Mutating a minibinder against an ArsR family regulator

The target, an ArsR family transcriptional regulator from Termititenax (possibly a single domain of it): MENCQSYVKFLRALASEERLAILEDLEQNGEINASKVENKFFMEQSTASHHLNVLFKAGIITPRKTGRNIYYHLNKDSLQNFYGDFLQALEQKKAQKKNAEKLAGSTLNPAIN

The starting design, a 65-residue minibinder: ESEEEEEEEREELRLVARLMRLFRRLLPNLSEEDFIFLMVFFAKYVLGVTDEGFLEIIRRLVREQ

Here is the predicted structure of the unmutated complex.
């Protein structure tokens, strides 16, 4: 139905060296907040907030409050959903291509000999 | 002027290489073939790469890792 667009949105959020650097740090350290993004990557507060929001809206990270601070974590369910959606779209395209080849060449194909 | 085009290609290649490394850690069960398809799909449809020579460089990058 509309699940084929979810993996493209996910990939578009990853089309930034800054956002990939944030995610590399997050993968290594388990969590990240806006202050760490600002300090480690020398970003203005508004830029750091923008990048974190893009990753959040794409479902790649989720917020969790710890006291008065907000920390972000990788969304493991979203990663599995992306993986499943992308693989399913791949398999559908492979099956459609093979079916079209079967219909076109079903009567005779000497190269198979 | 050609240096500007080379710089843009280097930036895109750096982005693809970073994403490749991240995805190898996050998606370790992808076959080599499916991983190449994923990275080429990203370059073509997300980054808008149209040059077939550059796409072949990306394929080789993924294979050689």
């Amino acid at each position: 139905m509309e699940n084929c667009q979810s993996y493209v949105k996910f990939l578009r959020a990853l089309a930034s060296e800054e956002r990939l650097a944030i995610l590399e740090d997050l993968e290594q350290n388990g969590e990240i907040n806006a202050s760490k993004v600002e300090n480690k990557f020398f970003m203005e507060q508004s830029t750091a907030s923008h990048h974190l929001n893009v990753l959040f809206k794409a479902g790649i990270i989720t917020p969790r409050k710890t006291g008065r601070n907000i920390y972000y974590h990788l969304n493991k369910d979203s990663l599995q959903n992306f993986y499943g959606d992308f693989l399913q779209a791949l398999e559908q395209k492979k099956a459609q291509k093979k079916n079209a080849e079967k219909l076109a060449g079903s009567t005779l194909n000497p190269a198979i000999n | 002027e050609s240096e500007e085009e080379e710089e843009e290609e280097r930036e895109e290649l750096r982005l693809v290489a970073r994403l490749m490394r991240l995805f190898r850690r996050l998606l370790p069960n992808l076959s080599e073939e499916d991983f190449i398809f994923l990275m080429v799909f990203f370059a073509k449809y997300v980054l808008g790469v149209t040059d077939e020579g550059f796409l072949e460089i990306i394929r080789r990058l993924v294979r050689e890792q």

The site was a largely helical, hydrophobic surface of the target, including Leu11, Leu14, Leu20, Leu23, Leu79, Phe82, Tyr83, Phe86 and Leu90, with the acidic Glu17, Glu24 and Glu27 along one side. The binder covered it with two helices and the loop between them. Its first helix carried three arginines that paired with those glutamates, while its second presented mostly hydrophobic side chains.

Structures and outcomes alike were computed, not measured, with each mutation judged by how a model rated the predicted interface. Every trial was compared with the best design up to that point, called the working design.

Trial 1. Arg18Ala made the design far less likely to bind, by the model, and was dropped. In the binder's first helix, Arg18 had lain against target Leu20, Ala21 and Glu24, forming a salt bridge with the last. The alanine variant could not be placed reliably on the target. A methyl group was probably too small to cover this patch.

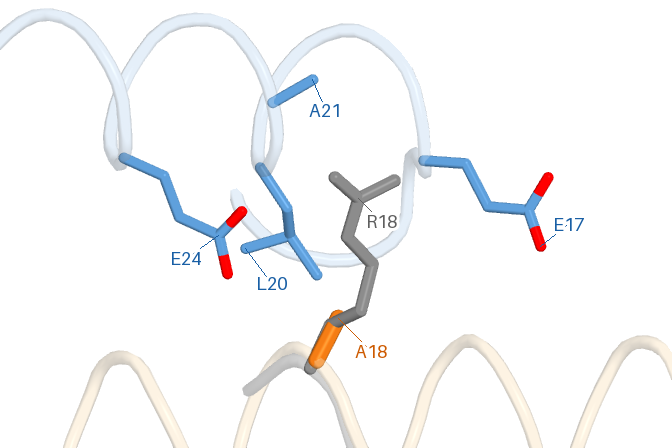
Arg18Ala beside target Glu17, Leu20, Ala21 and Glu24, with the old side chain in gray, the new one in orange and target residues in blue. Dashes in these pictures mark polar contacts in a single prediction; the text counts only contacts that most of the models share.

Trial 2. Phe37Glu came out ahead in the prediction and entered the working design. The phenylalanine, in the second helix, had touched target Phe86 and Leu90, whereas the glutamate met only Leu90. The contacts did not explain the gain, though a polar residue may suit this margin of the hydrophobic surface.

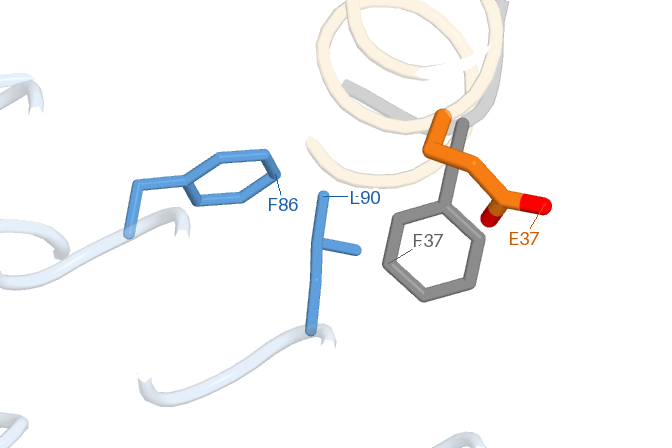
Phe37Glu with target Phe86 and Leu90.

Trial 3. With Phe42Tyr, computed binding went up, and the mutation was kept. The ring, also in the second helix, still rested on target Leu11, Leu14 and Ala15, and the new hydroxyl formed a hydrogen bond to the backbone of Leu14. Adding a polar link without giving up ring packing may have helped in this design, although contacts also shifted around binder Arg18 and Leu22.

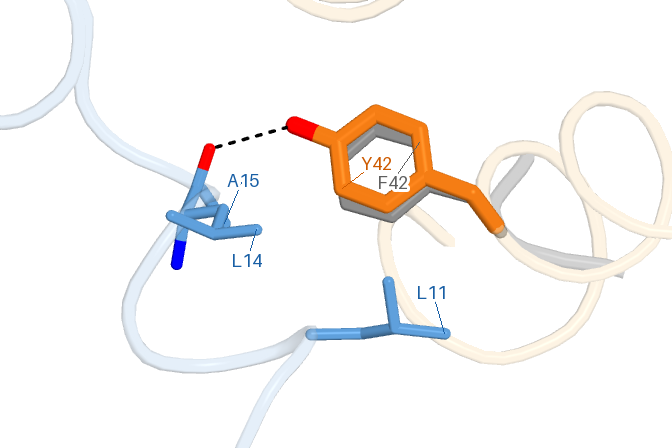
Phe42Tyr with target Leu11, Leu14 and Ala15.

Trial 4. Glu11Lys was predicted to be harmless but no help, and was not adopted. Both side chains only grazed target Glu17 from the first helix. Reversing a charge near an acidic residue can be favorable, but this pair was probably too loosely associated for it to matter.

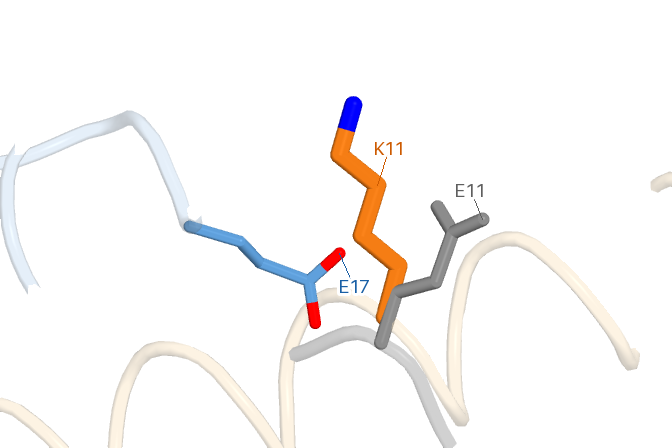
Glu11Lys with target Glu17.

Trial 5. Leu38Ile left computed binding about level, so leucine stayed. In the second helix, Leu38 had contacted target Leu11, Phe82 and Phe86. Isoleucine lost Leu11 but held both aromatic rings, which suggested that the patch tolerated a differently branched side chain of the same size.

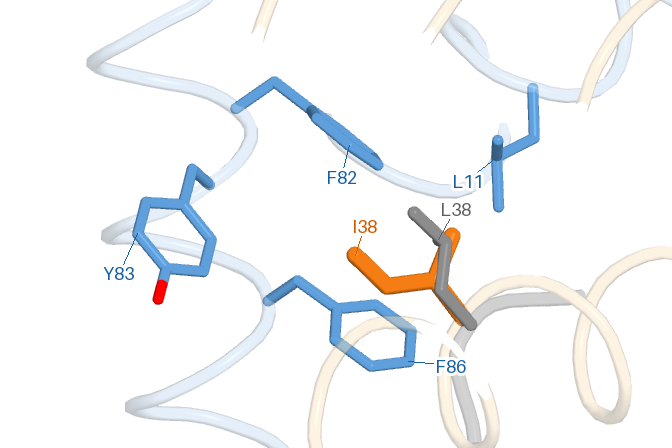
Leu38Ile with target Leu11, Phe82, Tyr83 and Phe86.

Trial 6. The Val46Asp variant was expected to be a much weaker binder and was discarded. The second-helix valine had sat against target Leu11 and Arg12, and with aspartate the model found no dependable arrangement of the complex. A nearby arginine might seem to invite an acid, but pressing a carboxylate against Leu11 likely cost more than any charge pairing could repay.

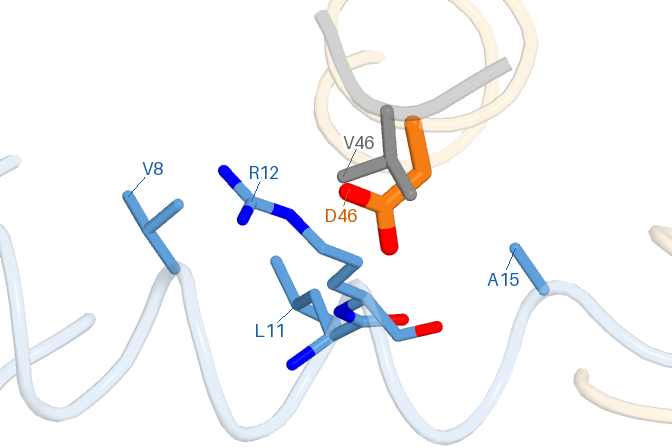
Val46Asp with target Val8, Leu11, Arg12 and Ala15.

Trial 7. Leu22Phe + Leu27Ile + Leu30Ile came out behind in the prediction, and the set was rejected. In the first helix, Phe22 kept target Leu23 but lost Glu27. In the loop, Ile27 kept target Tyr83 but lost Phe82, while Ile30 met Tyr83 as leucine had. Binder Tyr42 also stopped packing against target Leu14. These losses may have added up, but no single mutation could be blamed.

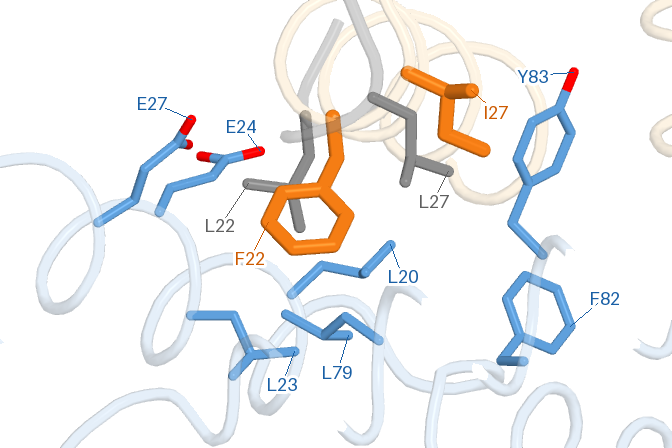
Leu22Phe and Leu27Ile with target Leu23, Glu27, Phe82, Tyr83 and neighboring residues.

Trial 8. Leu15Ile was predicted to be harmful and was set aside. From the first helix, leucine had reached target Ala15 and Ser16, both in a loop, as well as Glu17. Isoleucine retained only Glu17. Because it branches closer to the backbone, it probably could not follow the target's loop as closely.

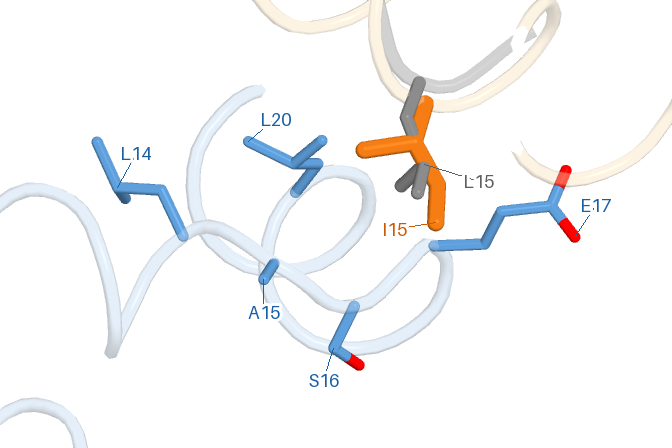
Leu15Ile with target Leu14, Ala15, Ser16, Glu17 and Leu20.

Trial 9. Glu12Tyr + Met20Thr + Leu27Ile raised computed binding, and all three were carried forward. Positions 12 and 20, in the first helix, had no consistent contact with the target before or after. Ile27 again held target Tyr83 and lost Phe82. Elsewhere, binder Leu26 gained target Leu74, binder Pro28 gained Gln80 and binder Leu38 gained Tyr83, while a few other contacts lapsed. The binder may have settled differently around its loop, but the credit could not be divided among the mutations.

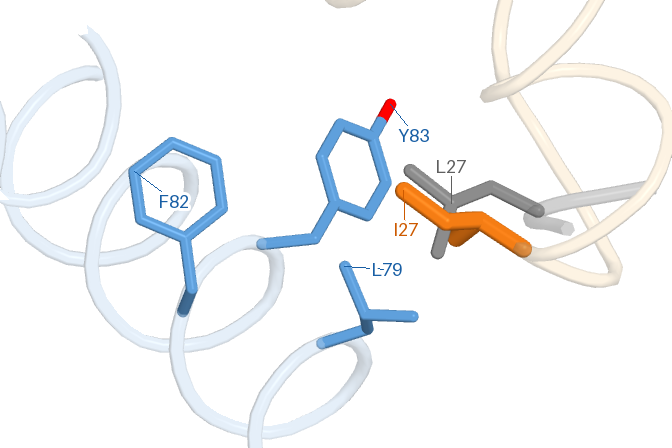
Leu27Ile with target Leu79, Phe82 and Tyr83.

Trial 10. Leu30Ile, now alone, made no real difference to the prediction and was not retained. Either side chain leaned on target Tyr83 from the loop. Binder Phe23 and Leu38 each picked up a hydrophobic contact, and binder Pro28 lost target Gln80. Position 30 appeared indifferent to the branching of its side chain.

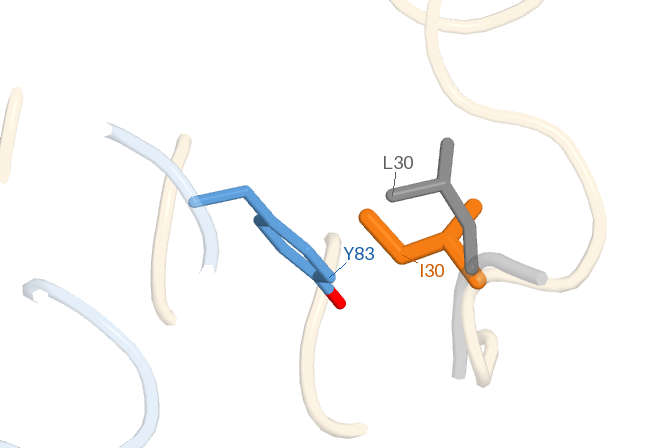
Leu30Ile with target Tyr83.

Trial 11. Leu22Phe by itself was about as likely to bind as the working design, by the model, so Leu22 remained. The ring met target Leu23 just as leucine had, and binder Arg18 gained packing with target Leu20, Ala21 and Glu24 to no evident benefit. Two mutations from trial 7 were thus tolerated singly and the third belonged to an improved design, so that earlier setback may have depended on the combination or the surrounding sequence.

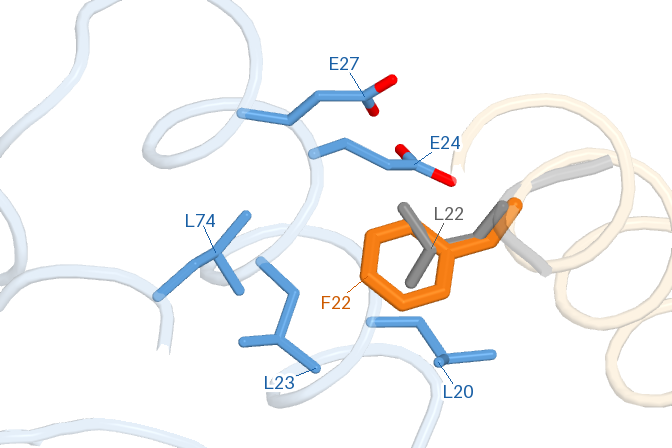
Leu22Phe with target Leu20, Leu23, Glu24, Glu27 and Leu74.

Trial 12. Leu26Val gave what was expected to be a stronger binder, and this became the working design. At the end of the first helix, leucine had touched target Glu27, Leu74 and Leu79. Valine kept Leu79, traded the other two for Lys76 and formed a hydrogen bond through its backbone to target Gln80. The shorter side chain may have let the main chain approach closely enough for that bond. Nearby, binder Phe23 exchanged target Leu11 for Tyr83.

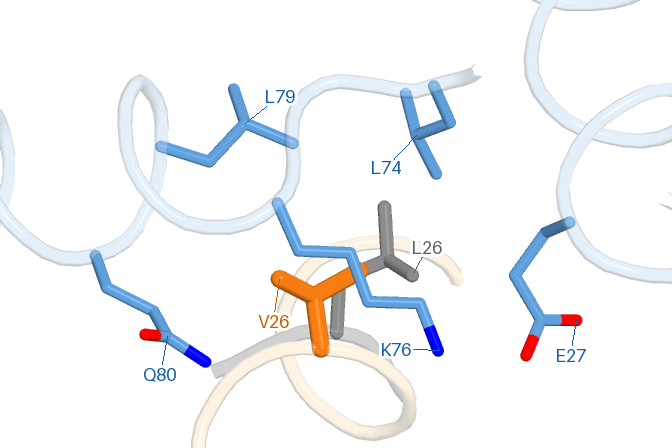
Leu26Val with target Glu27, Leu74, Lys76, Leu79 and Gln80.

Trial 13. Leu19Val was neutral in the prediction and was not taken up. Valine preserved both contacts that the first-helix leucine had made, with target Leu14 and Leu20, while neighboring residues swapped a few partners. A somewhat smaller hydrophobic side chain seemed sufficient here.

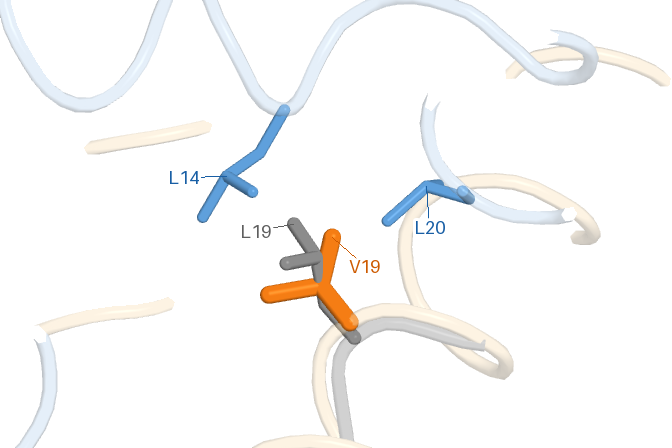
Leu19Val with target Leu14 and Leu20.

Trial 14. Computed binding went down with Arg18Pro, and arginine was restored. Proline touched target Leu20 but lost both the packing and the salt bridge with Glu24. Binder Arg21 paired with that glutamate instead, yet binder Tyr42 lost its hydrogen bond and binder Val46 lost target Leu11. Proline's short reach, together with its tendency to distort a helix, probably accounted for the decline.

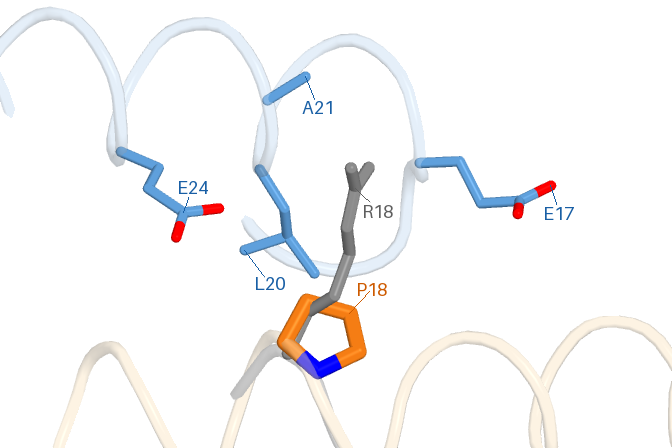
Arg18Pro with target Glu17, Leu20, Ala21 and Glu24.

Trial 15. Leu38Ile, repeated in the newer working design, again came out even in the prediction and was left out. As in trial 5, isoleucine gave up target Leu11 but held the aromatic residues, now Phe82, Tyr83 and Phe86. The repeat supported the idea that this position did not need to reach Leu11.

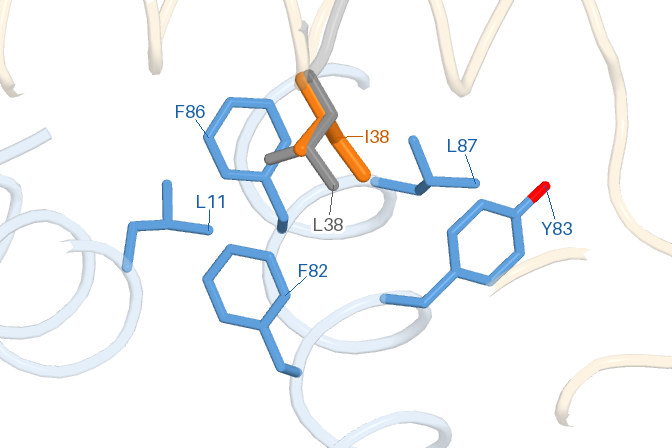
Leu38Ile with target Leu11, Phe82, Tyr83, Phe86 and Leu87.

Trial 16. Arg18Tyr was predicted to be harmless, though without an advantage, and the working design stood. Tyrosine lay across target Leu20, Ala21 and Glu24, and binder Arg21 took over the salt bridge to Glu24. Position 18 therefore seemed not to need a positive charge, at least when a large side chain covered the patch and a neighbor supplied the charge.

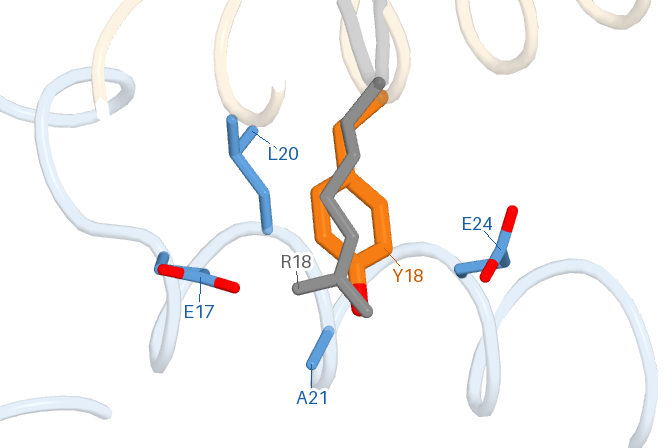
Arg18Tyr with target Glu17, Leu20, Ala21 and Glu24.

Trial 17. Arg18His likewise left computed binding essentially unchanged and was not kept. Histidine contacted target Leu20 and hydrogen-bonded to Glu24, which again paired with binder Arg21. Since that substitute salt bridge had also appeared with proline, it was apparently not enough by itself. What the tolerated residues at position 18 shared was the reach to engage both Leu20 and Glu24.

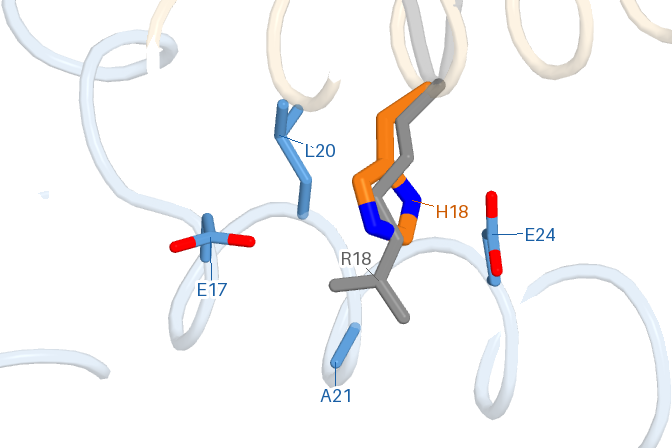
Arg18His with target Glu17, Leu20, Ala21 and Glu24.

Trial 18. Leu19Arg fell far behind in the prediction and was abandoned. Leucine had nestled against target Leu14 and Leu20, but the arginine variant yielded no trustworthy binding position. Given that valine had been tolerated, the likely problem was forcing a long, charged side chain into a hydrophobic spot, despite the glutamates nearby.

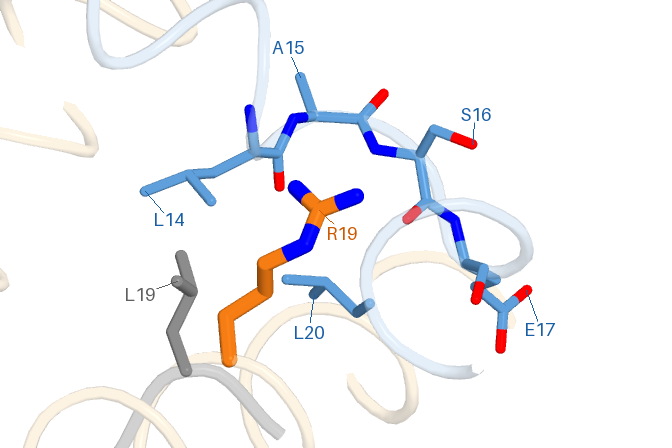
Leu19Arg, laid onto the earlier design's pose, with target Leu14, Ala15, Ser16, Glu17 and Leu20.

Trial 19. Tyr42Phe, which reversed trial 3, had no clear effect on computed binding, and tyrosine stayed. Phenylalanine kept target Leu11 and Ala15 but could not hydrogen-bond to the backbone of Leu14. Whatever the hydroxyl had contributed earlier, it appeared dispensable in this later sequence.

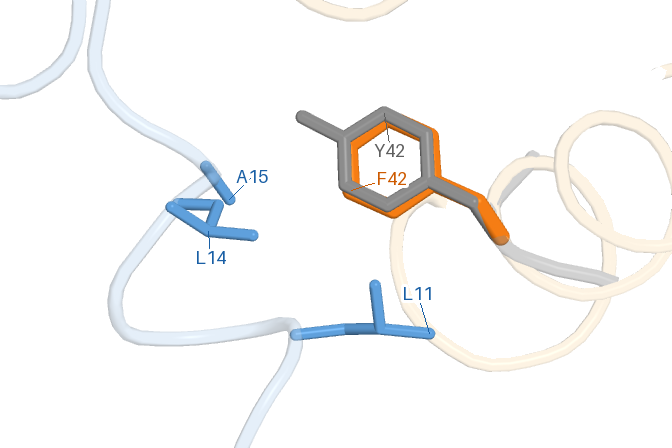
Tyr42Phe with target Leu11, Leu14 and Ala15.

The best design overall was the one from trial 12, carrying Glu12Tyr + Met20Thr + Leu26Val + Leu27Ile + Phe37Glu + Phe42Tyr. Its interface was modelled with confidence, and it was predicted to be far more likely to bind than the starting design.

The final sequence: ESEEEEEEEREYLRLVARLTRLFRRVIPNLSEEDFIELMVFYAKYVLGVTDEGFLEIIRRLVREQ

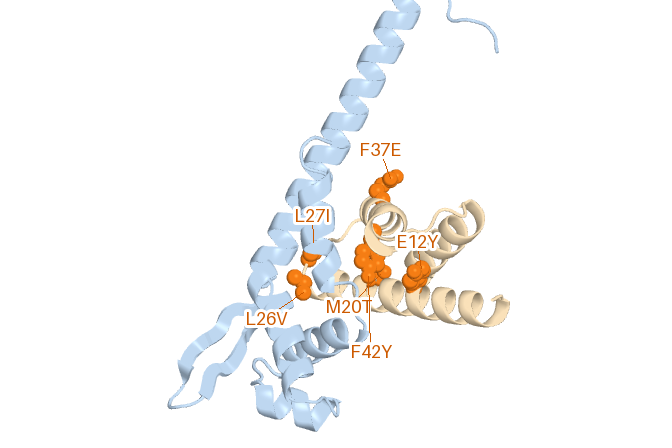
The whole final complex, with the target in pale blue, the binder in pale orange and the side chains that differ from the start as orange spheres.

For this target, the predictions favored a hydrophobic center with polar contacts around it. In the binder's first helix, that meant leucine at 15 against the target's loop, leucine or valine at 19 against target Leu14 and Leu20, and arginine, tyrosine or histidine at 18 to reach target Leu20 and Glu24. Valine was preferred to leucine at 26, where the backbone bonded to target Gln80. Leucine or phenylalanine served at 22, and either leucine or isoleucine at 30 in the loop.

In the second helix, the predictions favored leucine or isoleucine at 38 against the target's aromatic cluster, an aromatic ring at 42 and the nonpolar valine at 46, the last two beside target Leu11. Glutamate did better than phenylalanine at 37. Binder Phe23 and Phe41 also made hydrophobic contacts, and binder Arg14 and Arg25 paired with target Glu17 and Glu27, but none of these four was mutated, so their importance remained untested.

The changes to avoid, by the model, were above all a charge in the hydrophobic contacts at 19 or 46 and alanine at 18, followed by proline at 18 and isoleucine at 15.